Mutating an antibody Fv against 4a-hydroxytetrahydrobiopterin dehydratase

The target is 4a-hydroxytetrahydrobiopterin dehydratase from Paracoccaceae: MTAVCLPCSEATPRLVPDDCRARMGGLHSDWVLDPAATCITRSFAFKGFAKPVQLANLCAWYAEKSGHHPDIAFGWGYARVTYTTHEIGGLSEVDFATAEGLDRLLA

The starting Fv, numbered sequentially along each chain, is: VH: QVQLKQSGPGLVQPSQSLSITCTVSGFSLTRYAIHWVRQSPGKGLEWLGVIQMAGFKEYNTPFTSRLSINKDNSKSQVFFKMNSLQSNDTAIYYCARTAPSGLHLFGYWGQGTLVTVSA VL: DILLTQSPVILSVSPGERVSFSCRASQSVGGLVHWYQQRTNGSPRLLIKYTKYLDSGIPSRFSGSGSGTDFTLSINSVESEDIADYYCQQSYQYPLTFGAGTKLELK

Here is the predicted structure of the unmutated complex.
Amino acid sequence: MTAVCLPCSEATPRLVPDDCRARMGGLHSDWVLDPAATCITRSFAFKGFAKPVQLANLCAWYAEKSGHHPDIAFGWGYARVTYTTHEIGGLSEVDFATAEGLDRLLA
Amino acid sequence: QVQLKQSGPGLVQPSQSLSITCTVSGFSLTRYAIHWVRQSPGKGLEWLGVIQMAGFKEYNTPFTSRLSINKDNSKSQVFFKMNSLQSNDTAIYYCARTAPSGLHLFGYWGQGTLVTVSA
Amino acid sequence: DILLTQSPVILSVSPGERVSFSCRASQSVGGLVHWYQQRTNGSPRLLIKYTKYLDSGIPSRFSGSGSGTDFTLSINSVESEDIADYYCQQSYQYPLTFGAGTKLELK
């Protein structure tokens, strides 16, 4: 998807890396912040393929409900969910709040 | 220039249905969610629900049995319907746009529709 | 539901005074608090997004601070055009909720 340049009145502020690191403490311990502080990823390990597919569908449903969409990857034995705010090329408060909500959904 | 224009009746009889149309311009309903918020002297600002870009809907719990939000993307219109109105439903009803990326703050508001439910 | 408690209910001040508006959340909402101004007969107007970022076109005399559960909107030198009701709103989770508001009036 090509990013659309919108008026800044509703643009999500980009978090600086120190703020991102501080927010990681509010997430499940499996979330990983990339070194450049541009995204957060949670990886899941499973046996087989059915559970990864189920997780991917749950994350897709949650994305439509919340209005904030992750990248979802899955295959035999694994799933990964990555939040970022594509419009700003980095992380925002929305990424962390949405990840916290996913943690609650999966708890 | 982003605009949300509201239409619909101002005076409603008890037990009747309220219908408000929010017609948007300057953006696409496929890219932005539209929320509904009402404001009354007794309860202040109260979030009613949302229709998301892909059409998923969330309603505030007290309204789930009588609220319906729909849209027509090609006509740039969002339709708000609430059934079984009573006097405590008297309020100003707003449609409001959020930004992309799942943001739930309201940078653009309709002009409001005053709805009075007669006693 | 997340309750937002605003205090005081009414602020009465003279032009040029500094004022602060309080918003307290019943649970942590991170930095996902936004502030609105509403003048008589007007729709709400977004002032501050994500705790501390001024929306486009908002005068620099407005500022916001806080985190977690305690949030403050400040006007460092009140002008007559600032007479309005002020509301906080959380966007951490559904249902979205607003405070009951603080009325700012001139003495």

All structures here are computed, and the binding effects estimated from them have not been tested by experiment.

Design 1. Heavy-chain Ile34Leu and Pro100Lys are predicted to leave the antibody binding more tightly. Position 34, in CDR-H1, makes no steady target contact with either side chain. In CDR-H3, Pro100 rests against target Leu6 and Glu87, whereas the lysine only grazes target Glu10. Light-chain Tyr53 gains packing against target Val4 and Leu6, so the benefit may be indirect, and neither mutation can be credited alone. Both enter the parent sequence, on which the next design is built.

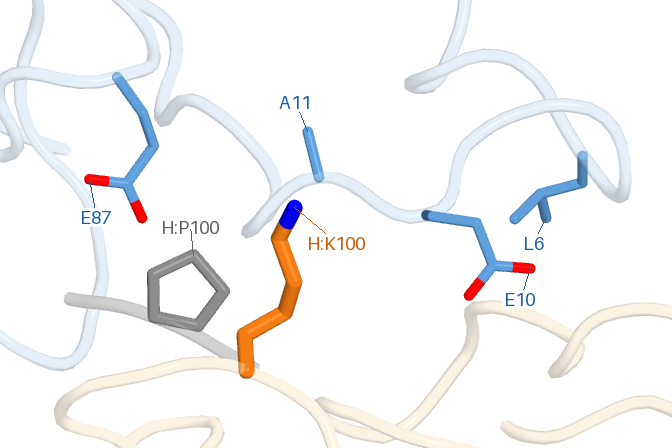
Heavy-chain Pro100Lys, with the old side chain in gray, the new one in orange, and target Leu6, Glu10, Ala11 and Glu87 in blue. In every panel, a dashed line is a polar contact in that particular model; some don't hold up in repeat predictions, and the text doesn't count them.

Design 2. Note that heavy-chain Gly107Leu improves predicted affinity. In the parent sequence this CDR-H3 glycine has no lasting target contact, while leucine reaches target Ser9 and Glu10. Light-chain Lys49 also gains a hydrogen bond to the backbone of target Cys8, and light-chain Asp55 gains one to target Ser9. The added side chain probably fills a gap and steadies this stretch of the target. The mutation is kept.

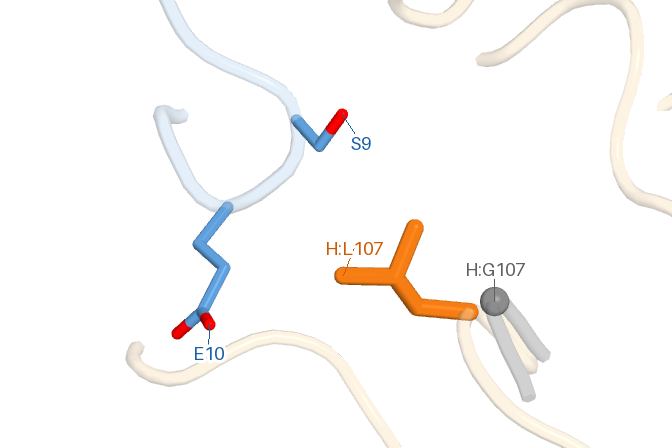
Heavy-chain Gly107Leu with target Ser9 and Glu10.

Design 3. Next come light-chain Leu32Gly, Ser56Gln and Tyr94Asp. Modelled affinity worsens. Gln56 packs against target Ser9 and hydrogen-bonds to its backbone, where serine only brushed it. Asp94 trades tyrosine's packing and hydrogen bond at target Lys65 for a salt bridge. Gly32 gives up leucine's contact with target Glu93, and light-chain Gln93 loses its bond to target Arg104. The new contacts seem not to repay the losses, and the parent sequence stands.

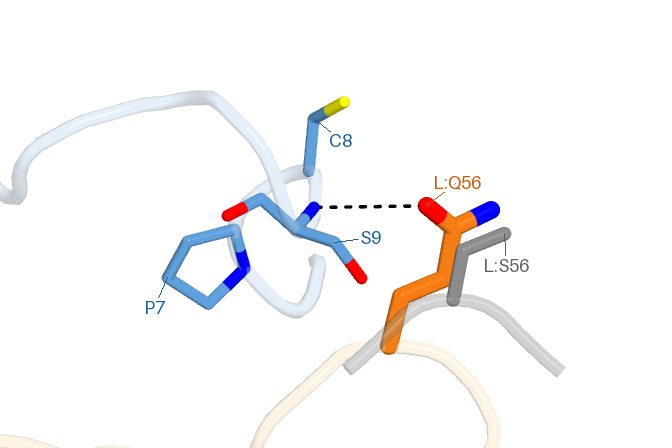
Light-chain Ser56Gln with target Pro7, Cys8 and Ser9.

Design 4. Introduced into the parent sequence, heavy-chain Phe56Trp produces essentially no net change in computed binding. This CDR-H2 phenylalanine lies against target Trp61, Glu64 and Lys65, and tryptophan retains the contacts with Trp61 and Glu64. Either aromatic ring apparently suits this helical surface. The mutation is not adopted.

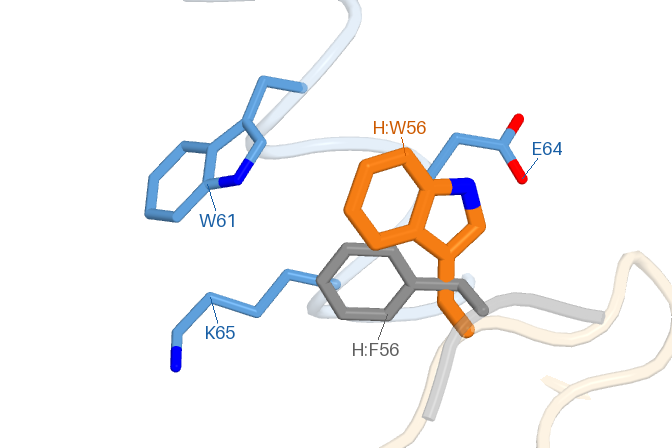
Heavy-chain Phe56Trp with target Trp61, Glu64 and Lys65.

Design 5. In the models, combining heavy-chain Phe56Trp, Ala99Leu and Leu107Glu appears to compromise binding. Trp56 covers the same residues as phenylalanine, and Leu99 in CDR-H3 packs against target Glu10, which alanine scarcely reached. Glu107, however, loses leucine's hold on target Ser9 and Glu10, and light-chain Asp55 loses its bond to that serine. Placing a carboxylate near the acidic Glu10 is a plausible cause, though it is not tested alone. The parent sequence is unchanged.

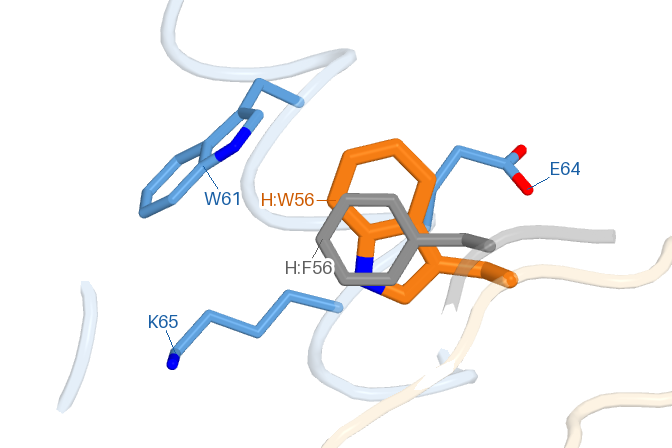
Heavy-chain Phe56Trp in design 5, beside target Trp61, Glu64 and Lys65.

Design 6. Heavy-chain Gly102Gln is expected to leave the antibody binding less tightly. This CDR-H3 glycine skims target Ser66 and Gly67, while glutamine makes only glancing contact with target Val94. Light-chain Lys49 and Tyr94 lose their bonds to the backbones of target Cys8 and Lys65, respectively. The loop may need glycine's small size or flexibility to seat itself, and Gly102 stays.

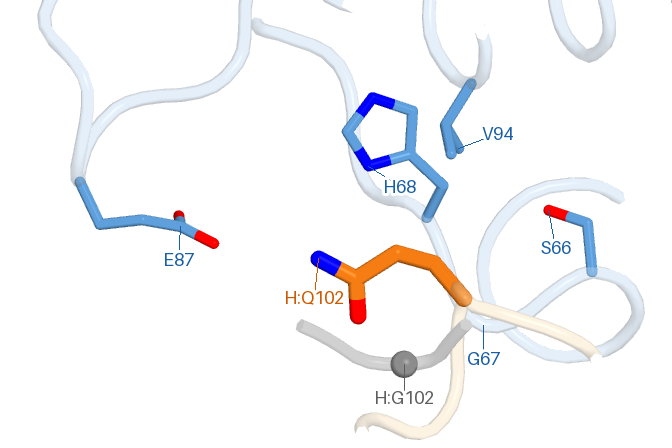
Heavy-chain Gly102Gln with target Ser66, Gly67, His68, Glu87 and Val94.

Design 7. Note that heavy-chain Phe56Trp, together with light-chain Val33Leu and Leu96Val, improves predicted affinity. Trp56 keeps the packing against target Trp61, Glu64 and Lys65. Neither light-chain position, in CDR-L1 and CDR-L3, steadily contacts the target before or after, and heavy-chain His104 loses a bond to the backbone of target Ser66. The contacts do not explain the gain, which might reflect repacking inside the antibody. All three mutations join the parent sequence.

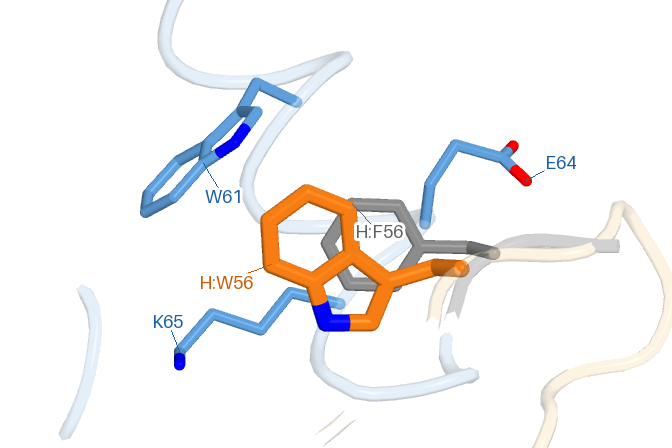
Heavy-chain Phe56Trp in design 7, beside target Trp61, Glu64 and Lys65.

Design 8. The mutation here is heavy-chain Phe106Ile. Modelled affinity improves. Neither side chain at this CDR-H3 position has a steady target contact, but heavy-chain Lys100 now packs against target Glu10 and Glu87 and bonds through its backbone to target Thr12. Heavy-chain Gln52 loses a bond to the backbone of target Lys65. The smaller, branched residue probably lets the loop settle more favorably, and it is carried forward.

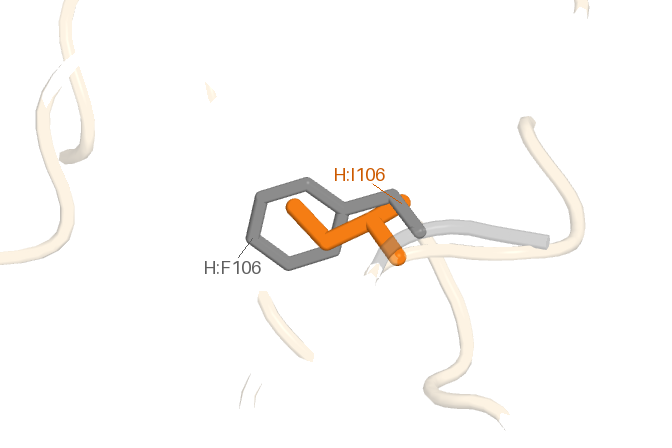
Heavy-chain Phe106Ile, with no target residue near enough to draw.

Design 9. Introduced into the parent sequence, the heavy-chain reversion Trp56Phe produces little net change in computed binding. Both rings cover target Trp61, Glu64 and Lys65, although heavy-chain Lys100 loses its bond to target Thr12. Together with design 4, this suggests that the gain in design 7 comes from one or both light-chain mutations. Trp56 remains.

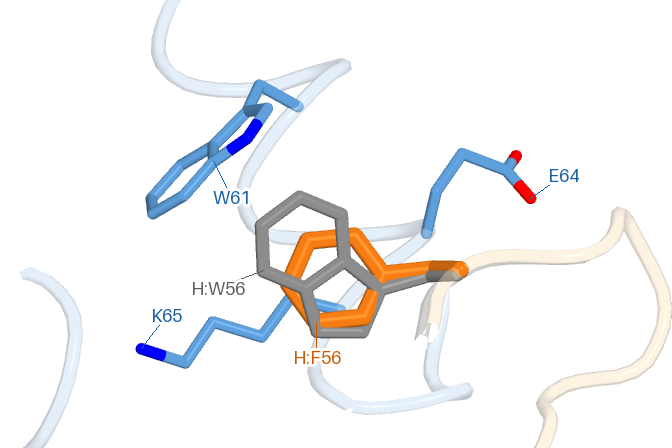
Heavy-chain Trp56Phe with target Trp61, Glu64 and Lys65.

Design 10. In the models, light-chain Tyr94Trp appears to compromise binding severely. This CDR-L3 tyrosine packs against target Lys65 and hydrogen-bonds to its backbone, whereas tryptophan hardly meets it. Heavy-chain Lys100 also loses its packing against target Glu10 and Glu87 and its bond to target Thr12. A bulkier ring presumably cannot reproduce tyrosine's fit and well-placed hydroxyl. The mutation is dropped.

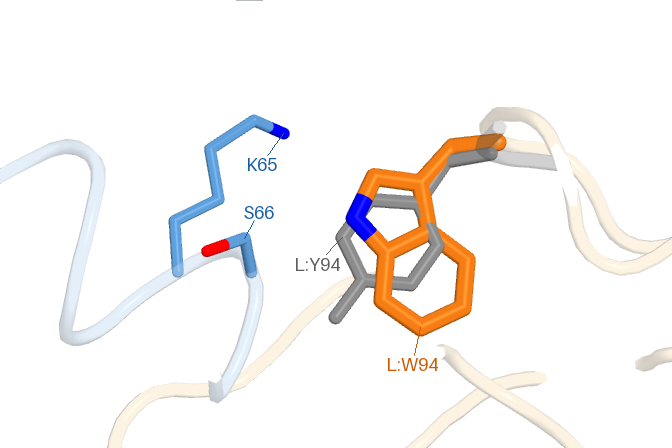
Light-chain Tyr94Trp with target Lys65 and Ser66.

Design 11. Light-chain Tyr94Asp, now on its own, is predicted to leave the antibody binding far less tightly. Tyrosine's packing and hydrogen bond give way to marginal contact with target Lys65, without the salt bridge of design 3. Heavy-chain Lys100 loses its backbone bonds to target Glu10 and Thr12. A complementary charge seems a poor substitute for tyrosine's reach and shape, and Tyr94 stays.

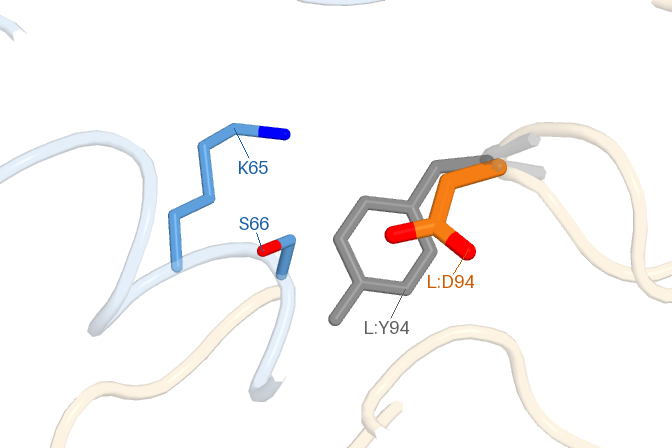
Light-chain Tyr94Asp with target Lys65 and Ser66.

Design 12. Note that heavy-chain Arg97Tyr weakens predicted affinity. Arginine, at the base of CDR-H3, forms a salt bridge with target Glu10, while tyrosine only brushes target Leu6 and Glu10. Heavy-chain Tyr32 picks up a hydrogen bond to that glutamate, but heavy-chain Lys100 loses its grip on it. The positive charge probably matters here, and the parent sequence keeps Arg97.

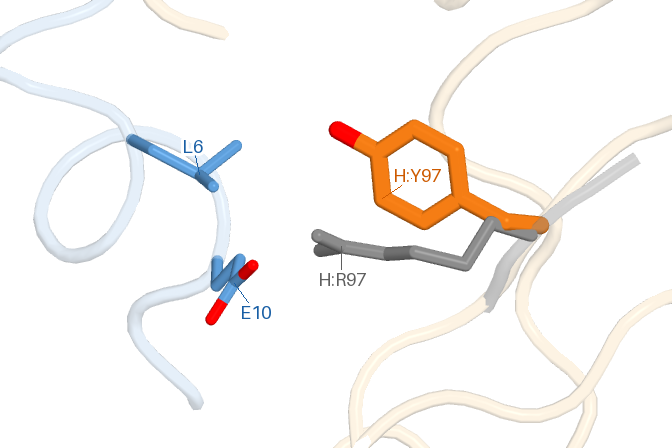
Heavy-chain Arg97Tyr with target Leu6 and Glu10.

Design 13. Next come heavy-chain Glu58Arg and light-chain Tyr92Met and Tyr94Phe. Modelled affinity worsens sharply. In CDR-H2, Arg58 replaces the salt bridge to target Lys65 with a bond to the backbone of target Glu64. In CDR-L3, Met92 still meets target Ala97 but lacks tyrosine's hydrogen bonds to target Glu100 and Arg104, and Phe94 holds target Lys65 only backbone to backbone. The antibody also shifts on the target, making the loss hard to apportion. None of the mutations is kept.

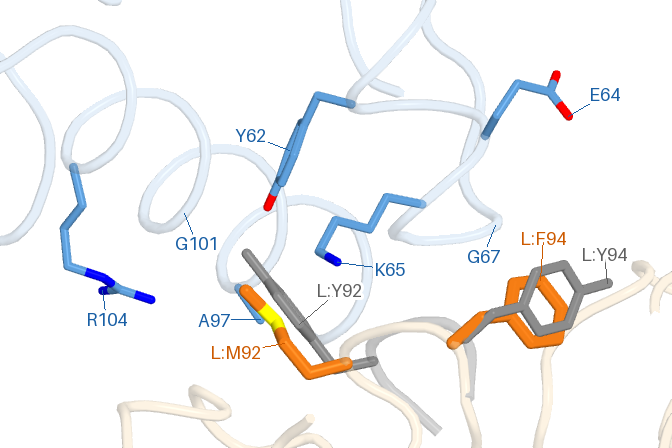
Light-chain Tyr92Met and Tyr94Phe, with the old antibody laid onto the new pose, near target residues including Lys65, Ala97 and Arg104.

Design 14. Introduced into the parent sequence, light-chain Ser56Ala produces no appreciable change in computed binding. This CDR-L2 serine lightly touches target Cys8 and Ser9, and alanine rests against that cysteine. The hydroxyl seems to contribute little. The parent sequence retains serine.

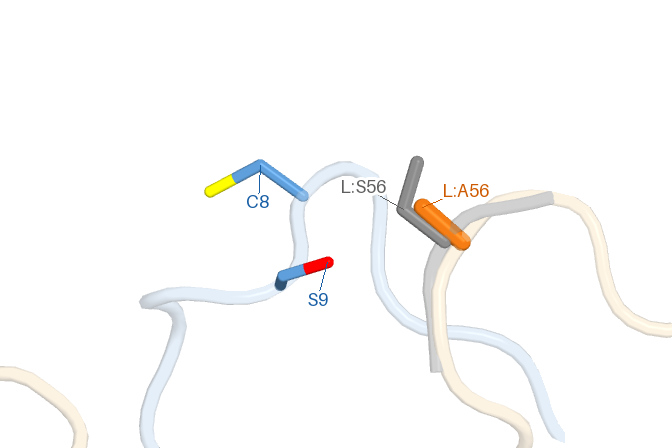
Light-chain Ser56Ala with target Cys8 and Ser9.

Design 15. In the models, heavy-chain Glu58Arg with light-chain Gly30Thr and Tyr50Phe appears to compromise binding greatly. Thr30 in CDR-L1, like glycine, only skirts the target. Phe50 in CDR-L2 keeps tyrosine's packing against target Thr12 and Pro13 and adds target Glu93 and Val94. Arg58, however, puts a positive charge beside target Lys65 where a salt bridge had been. Repulsion is a likely contributor, though the mutation is not isolated. The set is discarded.

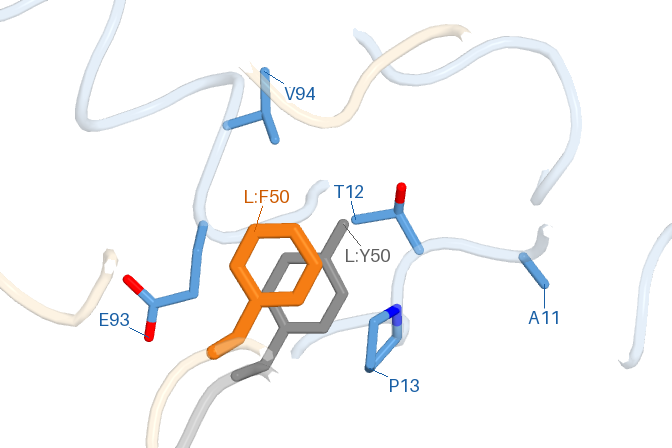
Light-chain Tyr50Phe with target Ala11, Thr12, Pro13, Glu93 and Val94.

Design 16. Heavy-chain His104Asp with light-chain Lys49Tyr and Ser56Glu is expected to leave the antibody binding much less tightly. Asp104 in CDR-H3 loses histidine's packing against target Ser66. The framework residue Lys49 bonds to the backbone of target Cys8, Ser9 and Ala11, while tyrosine keeps only the Cys8 bond and leans on target Ser9 and Pro13. Glu56, like serine, is barely in contact. The losses at positions 49 and 104 may both contribute, and the parent sequence stands.

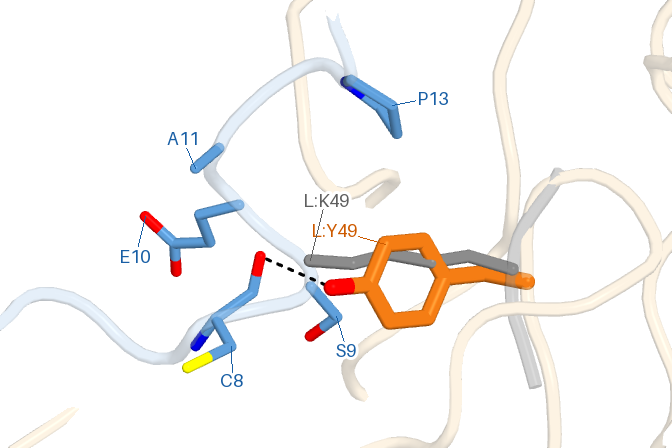
Light-chain Lys49Tyr with target Cys8, Ser9, Glu10, Ala11 and Pro13.

The best overall is design 8, predicted to bind far better than the starting Fv, with a confidently modelled interface. It carries heavy-chain Ile34Leu, Phe56Trp, Pro100Lys, Phe106Ile and Gly107Leu, and light-chain Val33Leu and Leu96Val.

Its sequence is: VH: QVQLKQSGPGLVQPSQSLSITCTVSGFSLTRYALHWVRQSPGKGLEWLGVIQMAGWKEYNTPFTSRLSINKDNSKSQVFFKMNSLQSNDTAIYYCARTAKSGLHLILYWGQGTLVTVSA VL: DILLTQSPVILSVSPGERVSFSCRASQSVGGLLHWYQQRTNGSPRLLIKYTKYLDSGIPSRFSGSGSGTDFTLSINSVESEDIADYYCQQSYQYPVTFGAGTKLELK

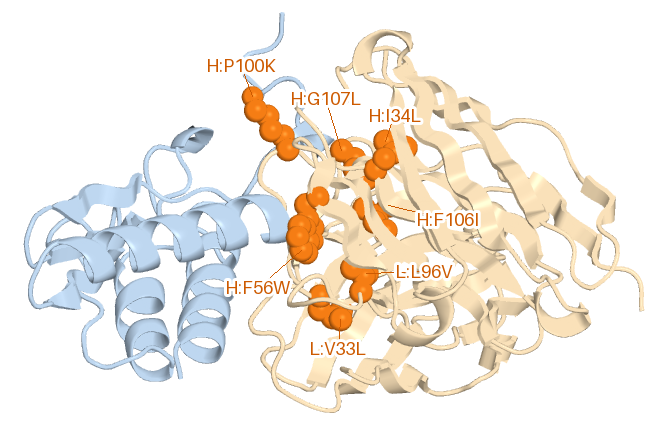
The whole final complex, with the target in pale blue, the antibody in pale orange, and side chains that differ from the start as orange spheres.

Along target Cys8 to Pro13, the predictions favor a mix of charge pairing, packing and backbone hydrogen bonds. They prefer a positive arginine at heavy-chain 97 opposite target Glu10, and a nonpolar leucine at heavy-chain 107 against target Ser9 and Glu10. Light-chain Lys49 bonds to the target backbone here, and the backbone of heavy-chain Lys100 engages target Glu10 and Thr12.

Around target Lys65, they favor tyrosine at light-chain 94, the clearest preference among the single mutations, and probably an acidic residue at heavy-chain 58. Phenylalanine and tryptophan serve about equally at heavy-chain 56, and glycine suits heavy-chain 102. On the target helix bearing Glu100 and Arg104, light-chain Tyr92 and Gln93 supply hydrogen bonds, although neither is tested alone.

The predictions also favor certain hydrophobic swaps behind the interface, most clearly isoleucine at heavy-chain 106. They argue against replacing light-chain Tyr94, removing the salt bridges or adding bulk at heavy-chain 102. From combined mutations only, they also suggest avoiding a negative charge beside target Glu10 or a positive one beside target Lys65.